User: The target is an acyl carrier protein from an unclassified Streptomyces.

Target sequence: MDTPASPQSPRTASPQAPGTSDLITGMLVDKFEVDRAAVTPDALMTDLLVDSLMAVELAVTLKDELKVVVTEDELRELPFAEFASRVDGRRGR

Starting nanobody, numbered sequentially along the chain: QVQLVETGGGLVQAGGSLRLSCAASGNTSNIIAMGWYRQAPGKQRELVAAISIEGRTLYADSVQGRFTISRDNAKNAVYLQMNSLTPEDTAVYFCNAMVPDPSSGNALLFYWGQGTQVTVSS

In silico complex, binder last:
């Protein structure tokens, strides 16, 4: 039972099962009212987190919900896709 | 190491007020933000309010206009004035402090107090 059910059709923005990128996008949209359309792979994290305290809250949320620690530089310097990839690689550690 | 001590919780009637206090001690010079989080039974811990060392503030939507966070630089303390309390504000409230750790590539470390219970009765 480790094979997921076959997708019936592709999702509009996320053709795969929900993953770390989708979780972080949800946090940004739900907690910080970031426009979902602004959360693109090339968007810089610093542009999505316009207030330094939004970055603080995201860092706390990632520790609480995903058990992932991030750095200040990652929140400031990375595009979204790279940030999400690093978070994904740290999950379960 | 940073140690955080909360005070000011308790039982209050709906519509009432409480003021929470949090004092930081230990290695406090590198704190970049402090804040209050809360956790109700069966729910995830959520942000209530935060304040940076520069004095910028952030509030959860559910408390905006009712709660005020403030900081006393001389005492390394933060306060949460909670007005117009409702039963939905019932939770354990935790103070936290955020410190980047230069020895770990500026990994963001969080220090938490033990929490103080706030109970708002109807």
């Amino acid at each position: 039972m480790d094979t997921p059910a076959s997708p019936q059709s592709p999702r509009t923005a996320s053709p795969q099962a929900p993953g770390t990128s989708d979780l972080i996008t949800g946090m940004l949209v739900d907690k910080f009212e970031v426009d979902r359309a602004a959360v693109t792979p090339d968007a810089l994290m610093t542009d999505l987190l316009v207030d330094s305290l939004m970055a603080v809250e995201l860092a706390v949320t990632l520790k609480d919900e995903l058990k992932v620690v991030v750095t200040e530089d990652e929140l400031r310097e990375l595009p979204f896709a790279e940030f999400a990839s690093r978070v994904d690689g740290r999950r379960g550690r | 190491q940073v140690q955080l001590v909360e005070t000011g919780g308790g039982l209050v009637q709906a519509g009432g007020s409480l003021r929470l206090s949090c004092a930081a001690s230990g290695n406090t010079s590198n704190i970049i933000a402090m804040g209050w989080y809360r956790q109700a039974p069966g729910k995830q811990r959520e942000l209530v309010a935060a304040i940076s060392i520069e004095g910028r503030t952030l509030y959860a939507d559910s408390v905006q206009g009712r709660f005020t966070i403030s900081r006393d630089n001389a005492k390394n303390a933060v306060y949460l004035q909670m007005n117009s309390l409702t039963p939905e504000d019932t939770a354990v409230y935790f103070c936290n402090a955020m410190v980047p750790d230069p020895s770990s590539g500026n990994a963001l470390l969080f220090y938490w107090g033990q929490g103080t219970q706030v109970t708002v009765s109807s």

Reply: Nothing here is measured in a lab: the structures are predicted, and each effect is judged by how a model rates the interface.

User: The first step is L58T, in the binder's CDR2. What does it do?

Reply: Leu58 has no dependable contacts, because the starting design has no reliable placement on the target. Computed binding goes down with threonine. The placement stays uncertain, so contacts cannot explain the drop, and the starting sequence remains the working design.

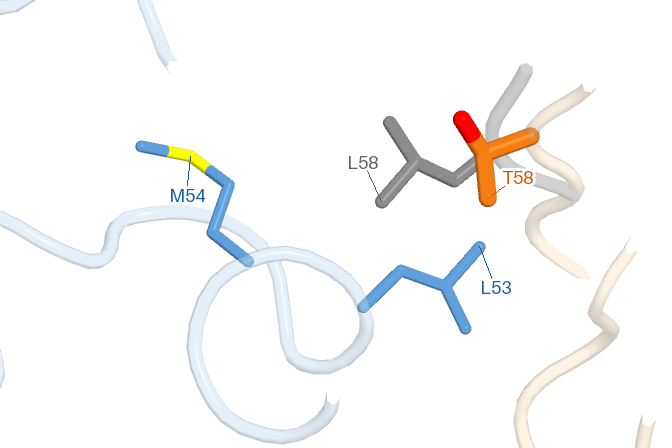
L58T is shown near target Leu53 and Met54, with the old side chain in gray, the new one in orange and target residues in blue. Dashes in these pictures mark polar contacts in a single prediction; the discussion ignores those that don't recur across predictions.

User: What about T57N, one position earlier?

Reply: Thr57 likewise has no assignable partner. Computed binding is about the same with asparagine. Exchanging these small polar side chains leaves the pose unresolved, and the mutation is not kept.

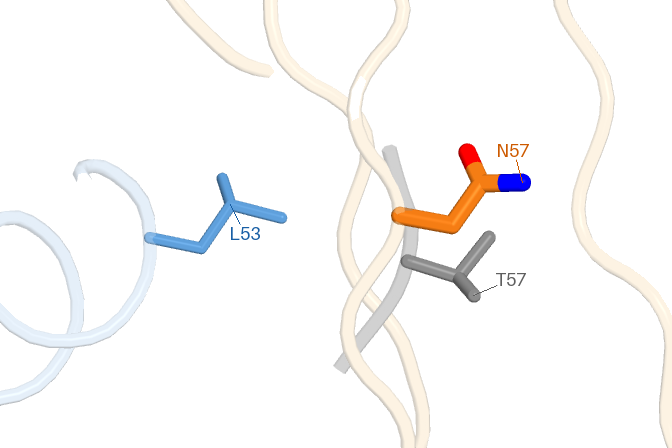
T57N is shown with target Leu53.

User: How does G105R fare in CDR3?

Reply: What Gly105 touches is uncertain. Arginine is predicted to destabilize the complex and is discarded. The loop may miss glycine's flexibility, but no trustworthy pose supports that guess.

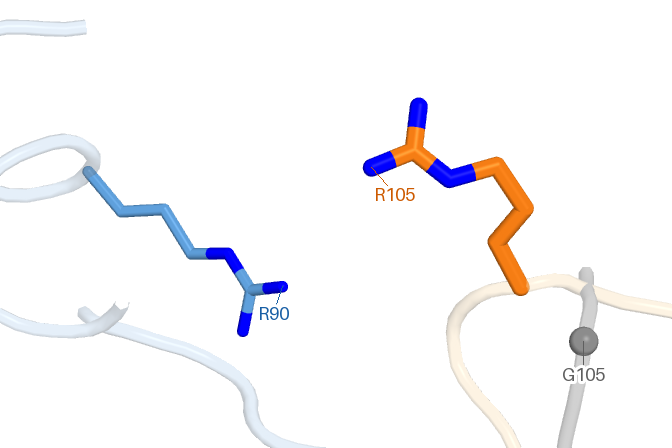
G105R is shown with target Arg90.

User: Back in CDR2, what happens with T57I?

Reply: The working design still has Thr57, with its contacts unknown. Computed binding holds roughly level. Isoleucine only grazes target Leu53, probably burying too little surface to matter, so threonine stays.

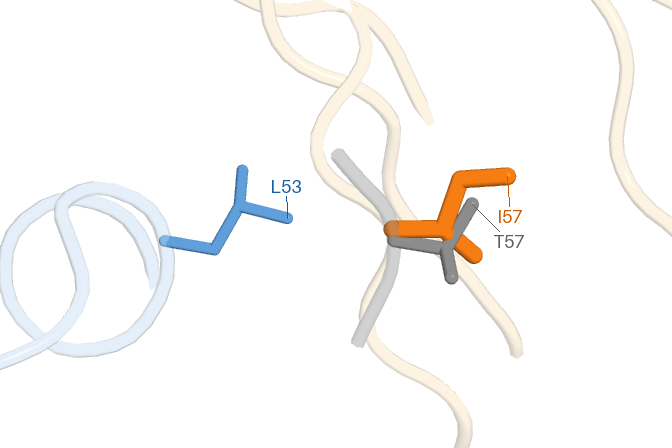
T57I appears beside target Leu53.

User: And L108R, in CDR3?

Reply: Leu108 cannot be placed against any particular target residue. With arginine, computed binding goes down, so leucine is retained. Trading a hydrophobic side chain for a charged one may be the cost, though the mutant's pose is also doubtful.

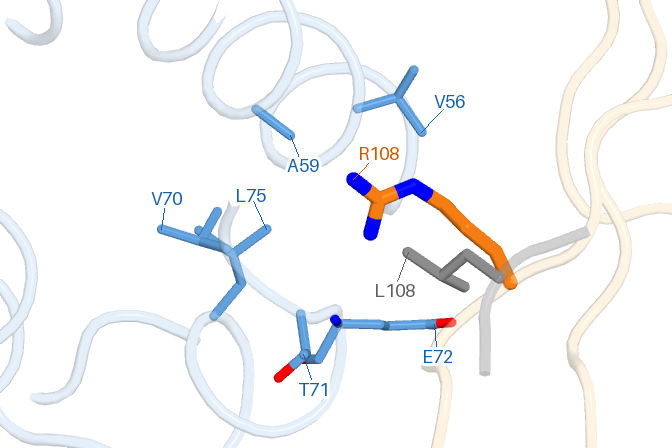
L108R is shown with the old binder laid onto the new pose, near target Val56, Ala59, Val70, Thr71, Glu72 and Leu75.

User: Suppose G105T and L108I are made together.

Reply: Neither Gly105 nor Leu108 has established contacts. The pair is predicted to destabilize the complex and is dropped. Both new side chains branch next to the backbone and could restrict CDR3, but the pose is unsettled and their effects cannot be separated.

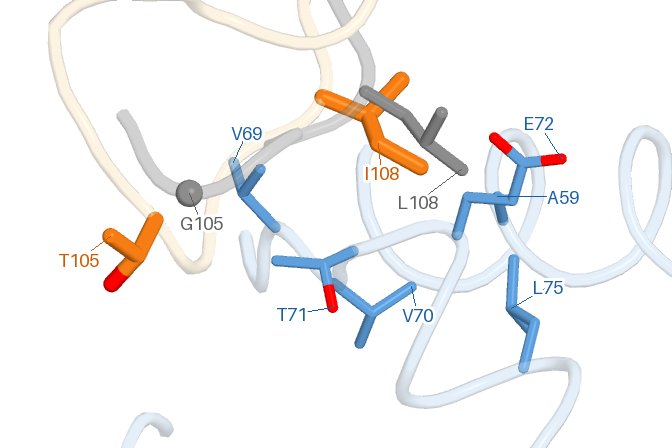
G105T and L108I are shown with target Ala59, Val69, Val70, Thr71, Glu72 and Leu75.

User: What does N106T do?

Reply: Asn106, also in CDR3, has no clear partner. Computed binding falls with threonine, and the working design is unchanged. No reliable pose emerges to say why.

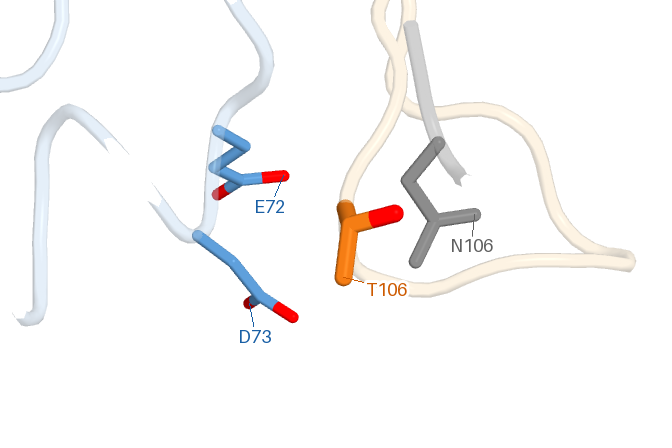
N106T appears with target Glu72 and Asp73.

User: How about P100I combined with L108S?

Reply: The contacts of Pro100 and Leu108 are both undetermined. Together these mutations lower computed binding, so neither is kept. CDR3 loses a rigid proline and a hydrophobic leucine at once, and with the placement still in doubt, either could be responsible.

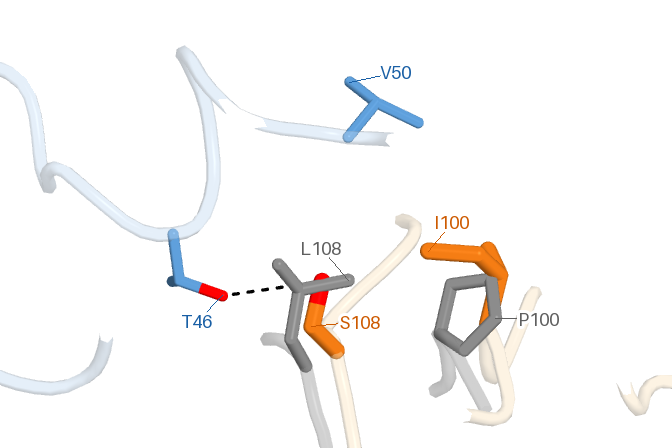
P100I and L108S are shown with the old binder overlaid on the new pose, alongside target Thr46 and Val50.

User: What follows from M98E, at the base of CDR3?

Reply: Met98 has no contacts that can be trusted at this stage. Glutamate is predicted to destabilize the complex and is set aside. A negative charge may be unwelcome here, although the pose is too uncertain to show it.

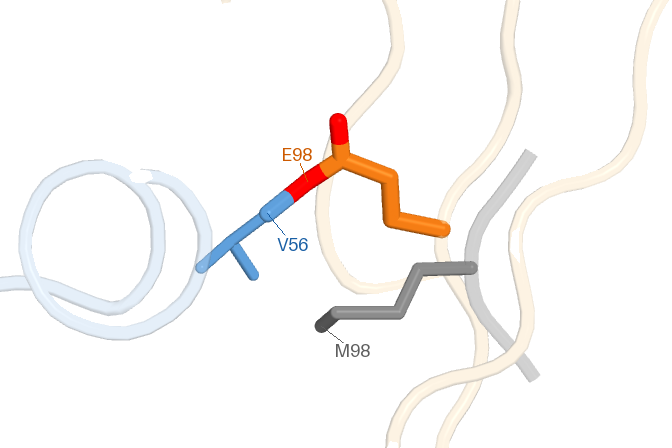
M98E is shown with target Val56.

User: The next step pairs R56T in CDR2 with N106G in CDR3. What is the result?

Reply: Neither Arg56 nor Asn106 has a defined partner beforehand. Computed binding goes up, and this becomes the working design.

The binder now has a credible pose. Its Thr56 rests against target Leu53, and the backbone of its Gly106 hydrogen-bonds to the backbone of target Glu72. A short threonine may suit the leucine better than a long, charged arginine does, while glycine may let CDR3 bend into hydrogen-bonding position. Neither mutation is tested alone, so the credit belongs to the pair.

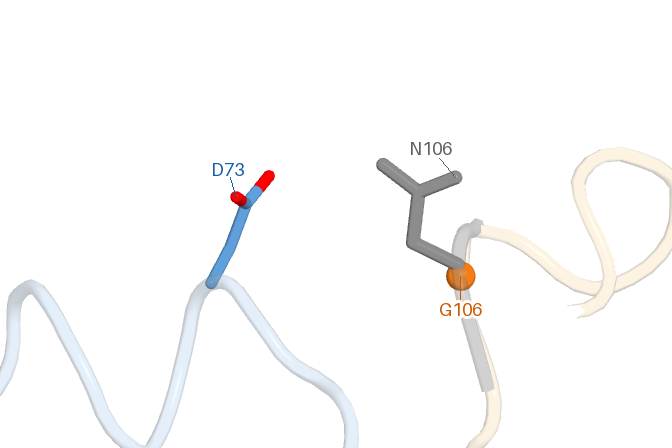
N106G is shown with target Asp73.

User: With those two in place, what does M98V do?

Reply: Binder Met98 lies against target Val56. With valine, computed binding goes up by a large margin, and the mutation joins the working design.

Val98 touches the same target valine, so a change of partners does not explain the gain. Plausibly, a compact hydrophobic side chain fits this helical surface more neatly and gives up less freedom of motion than methionine. A nonpolar partner would also be consistent with the earlier drop for glutamate.

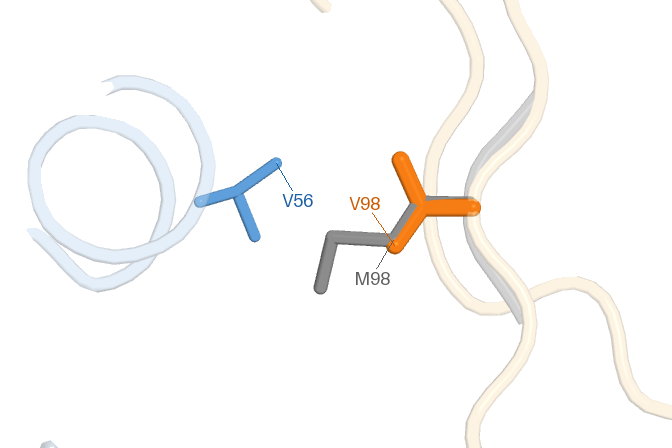
M98V appears beside target Val56.

User: What about G106F together with F110W, both in CDR3?

Reply: Gly106 makes the backbone hydrogen bond to target Glu72, and Phe110 sits against target Ala59, Val60 and Lys63. The pair is predicted to destabilize the complex severely and is rejected.

The binder no longer has a reliable placement. Phenylalanine could prevent a loop shape that glycine allows, and tryptophan could be too bulky for the helix face. This step cannot distinguish those possibilities.

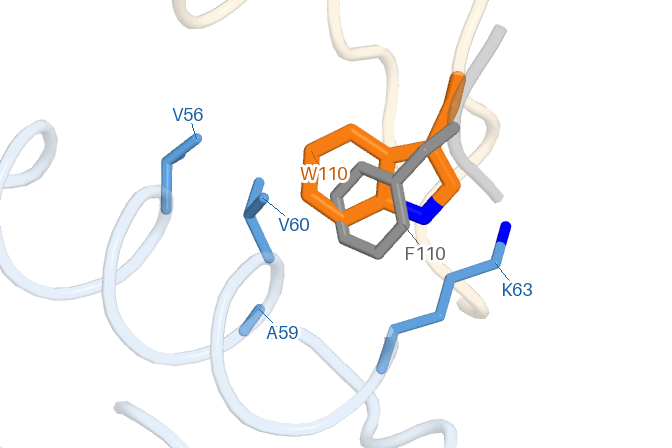
F110W is shown with target Val56, Ala59, Val60 and Lys63.

User: How does L58V turn out?

Reply: In the working design, binder Leu58 leans on target Leu53. Computed binding drops sharply with valine, so leucine stays.

Val58 still touches that target leucine, leaving the loss unexplained by contacts. Valine and the earlier threonine both branch at the beta carbon, right beside the backbone, and that shape may sit poorly at this point in CDR2.

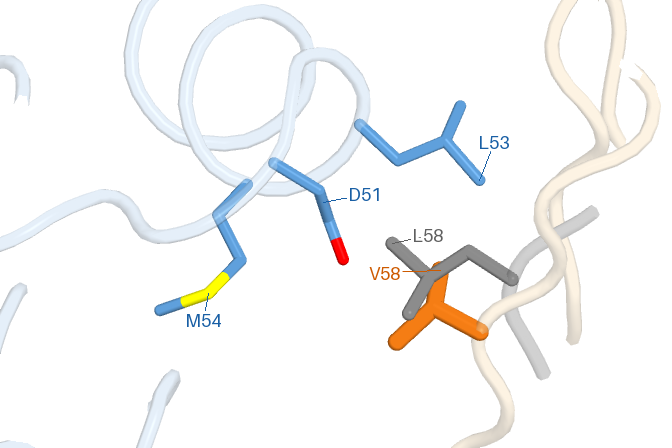
L58V is shown with target Asp51, Leu53 and Met54.

User: And T57M, next door?

Reply: Thr57 makes only glancing contact with target Leu53. Methionine leaves computed binding essentially unchanged and is not adopted. Despite its length, it too just brushes that leucine. Taken with asparagine and isoleucine, this suggests that the side chain at binder position 57 contributes little.

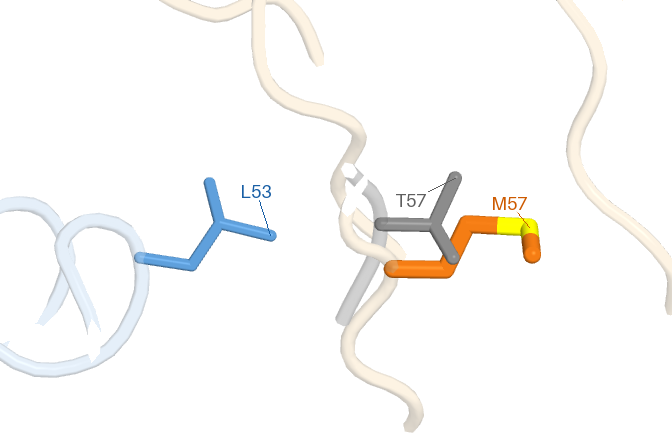
T57M appears with target Leu53.

User: What happens with F110V?

Reply: Binder Phe110 spans target Ala59, Val60 and Lys63. Valine is predicted to stabilize the complex and is carried forward.

Val110 touches only target Val60, but new contacts appear in CDR2: binder Ala50 meets target Glu57, and binder Leu58 reaches target Phe32 and Glu57. Removing the aromatic ring may let the nanobody settle more closely against the helix. A residue can thus lose partners of its own while the predicted interface as a whole improves.

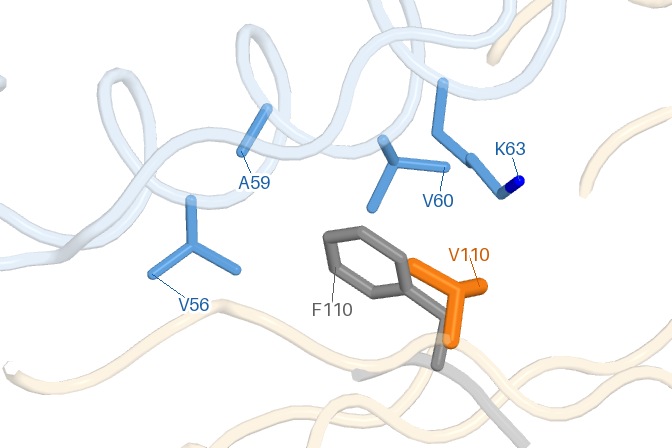
F110V is shown with target Val56, Ala59, Val60 and Lys63.

User: From there, what does L58Y do?

Reply: Leu58 now contacts target Phe32, Leu53, Met54 and Glu57. Computed binding hardly moves with tyrosine, and the working design keeps leucine. Tyr58 retains only target Met54 as a packing partner. Its broad ring may make up for the others, though the contacts alone do not account for the even result.

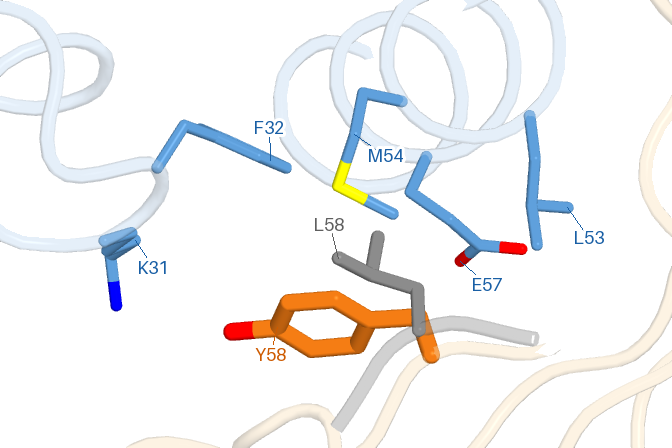
L58Y is shown among target Lys31, Phe32, Leu53, Met54 and Glu57.

User: And L58S at the same position?

Reply: Leu58 starts from the same patch of target Phe32, Leu53, Met54 and Glu57. Serine is predicted to neither stabilize nor destabilize the complex appreciably, and it is not kept.

Ser58 touches target Leu53 and hydrogen-bonds to target Glu57. That glutamate loses its hydrogen bond to binder Tyr37 and its contact with binder Ala50, while binder Ala33 picks up target Val56. These gains and losses may cancel. Since both a small and a large residue are tolerated, beta branching fits the threonine and valine results better than size does, although those two were tried in earlier working designs.

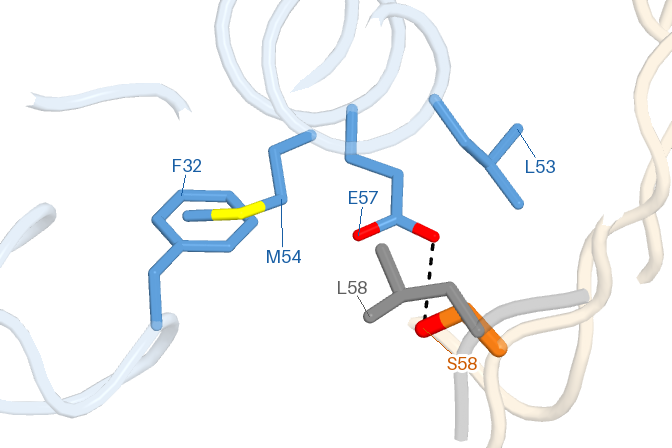
L58S is shown with target Phe32, Leu53, Met54 and Glu57.

User: What about V110I?

Reply: Binder Val110 rests on target Val60. Computed binding stays about where it is, so valine remains. Isoleucine keeps that contact and extends to target Lys63. There seems to be room for one more carbon, but little to gain from reaching the lysine.

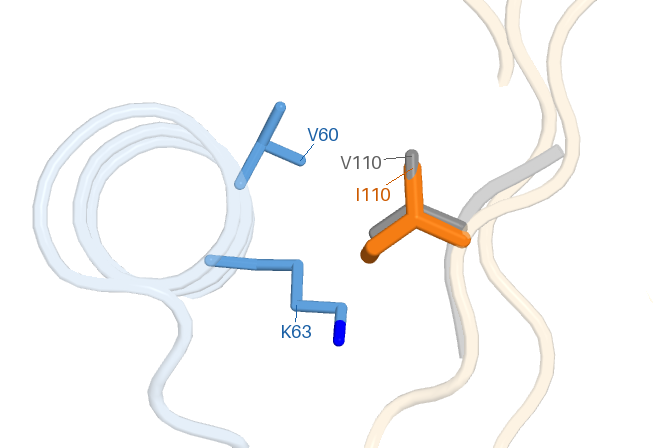
V110I appears with target Val60 and Lys63.

User: How does I51R fare in CDR2?

Reply: Ile51 only skims target Leu53. There is no appreciable change in computed binding, and the mutation is left out. Arginine makes the same marginal contact, which suggests that this side chain lies largely outside the interface.

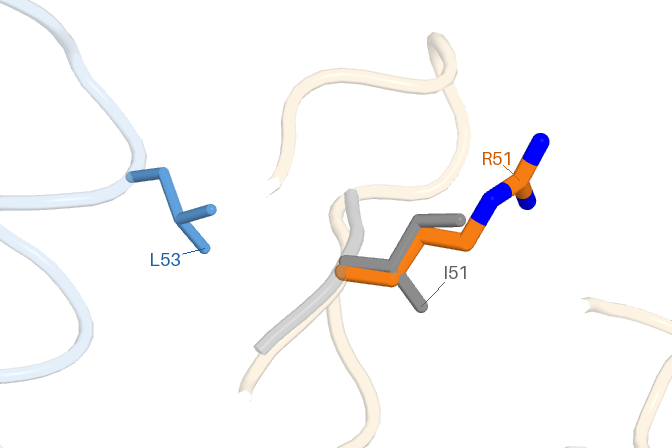
I51R is shown with target Leu53.

User: Which design is best overall?

Reply: It is the working design carrying R56T, M98V, N106G and F110V. Its computed binding is far above that of the start, and its interface is predicted with confidence.

Final sequence: QVQLVETGGGLVQAGGSLRLSCAASGNTSNIIAMGWYRQAPGKQRELVAAISIEGTTLYADSVQGRFTISRDNAKNAVYLQMNSLTPEDTAVYFCNAVVPDPSSGGALLVYWGQGTQVTVSS

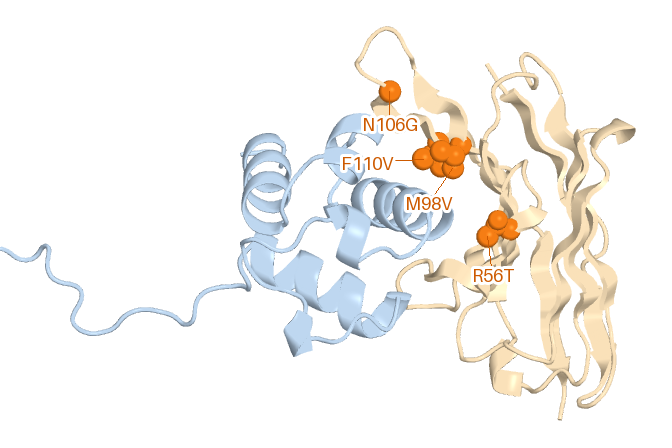
The whole final complex is shown with the target in pale blue, the binder in pale orange and the side chains that differ from the start as orange spheres.

User: What does this target want from a binder?

Reply: The predictions favor compact hydrophobic side chains against the target helix that carries Leu53, Val56 and Val60. Binder Val98 meets target Val56 and gives the largest predicted gain from a single mutation. Valine or isoleucine suits binder position 110, which covers target Val60 along with framework residues Tyr37 and Trp112.

In CDR2, binder Ala50, Thr56 and Leu58 gather around target Leu53, with Leu58 also reaching target Phe32, Met54 and Glu57. Tyrosine and serine are tolerated at binder position 58, while positions 51 and 57 seem indifferent to the mutations tried.

CDR3 also holds on through its backbone, with hydrogen bonds from binder Gly106 to target Glu72 and from binder Leu108 to target Val70. The glycine is favored as a pair with binder Thr56. Binder Leu108 lies against target Ala59, Thr71 and Glu72, and binder Pro100 also meets that glutamate.

The framework adds polar contacts that no step tests. Binder Tyr37 hydrogen-bonds to target Glu57, binder Arg45 forms a salt bridge with target Asp64, and binder Gln44 touches target Glu65. Binder Asp61 sits near target Glu33, a possible source of repulsion.

On the binder, the predictions argue against glutamate at 98, threonine or valine at 58, and an aromatic ring at 110, especially the combination of Trp110 with Phe106. Less firmly, because the poses are uncertain and some mutations come in pairs, they favor leaving Pro100, Gly105 and Leu108 as they are.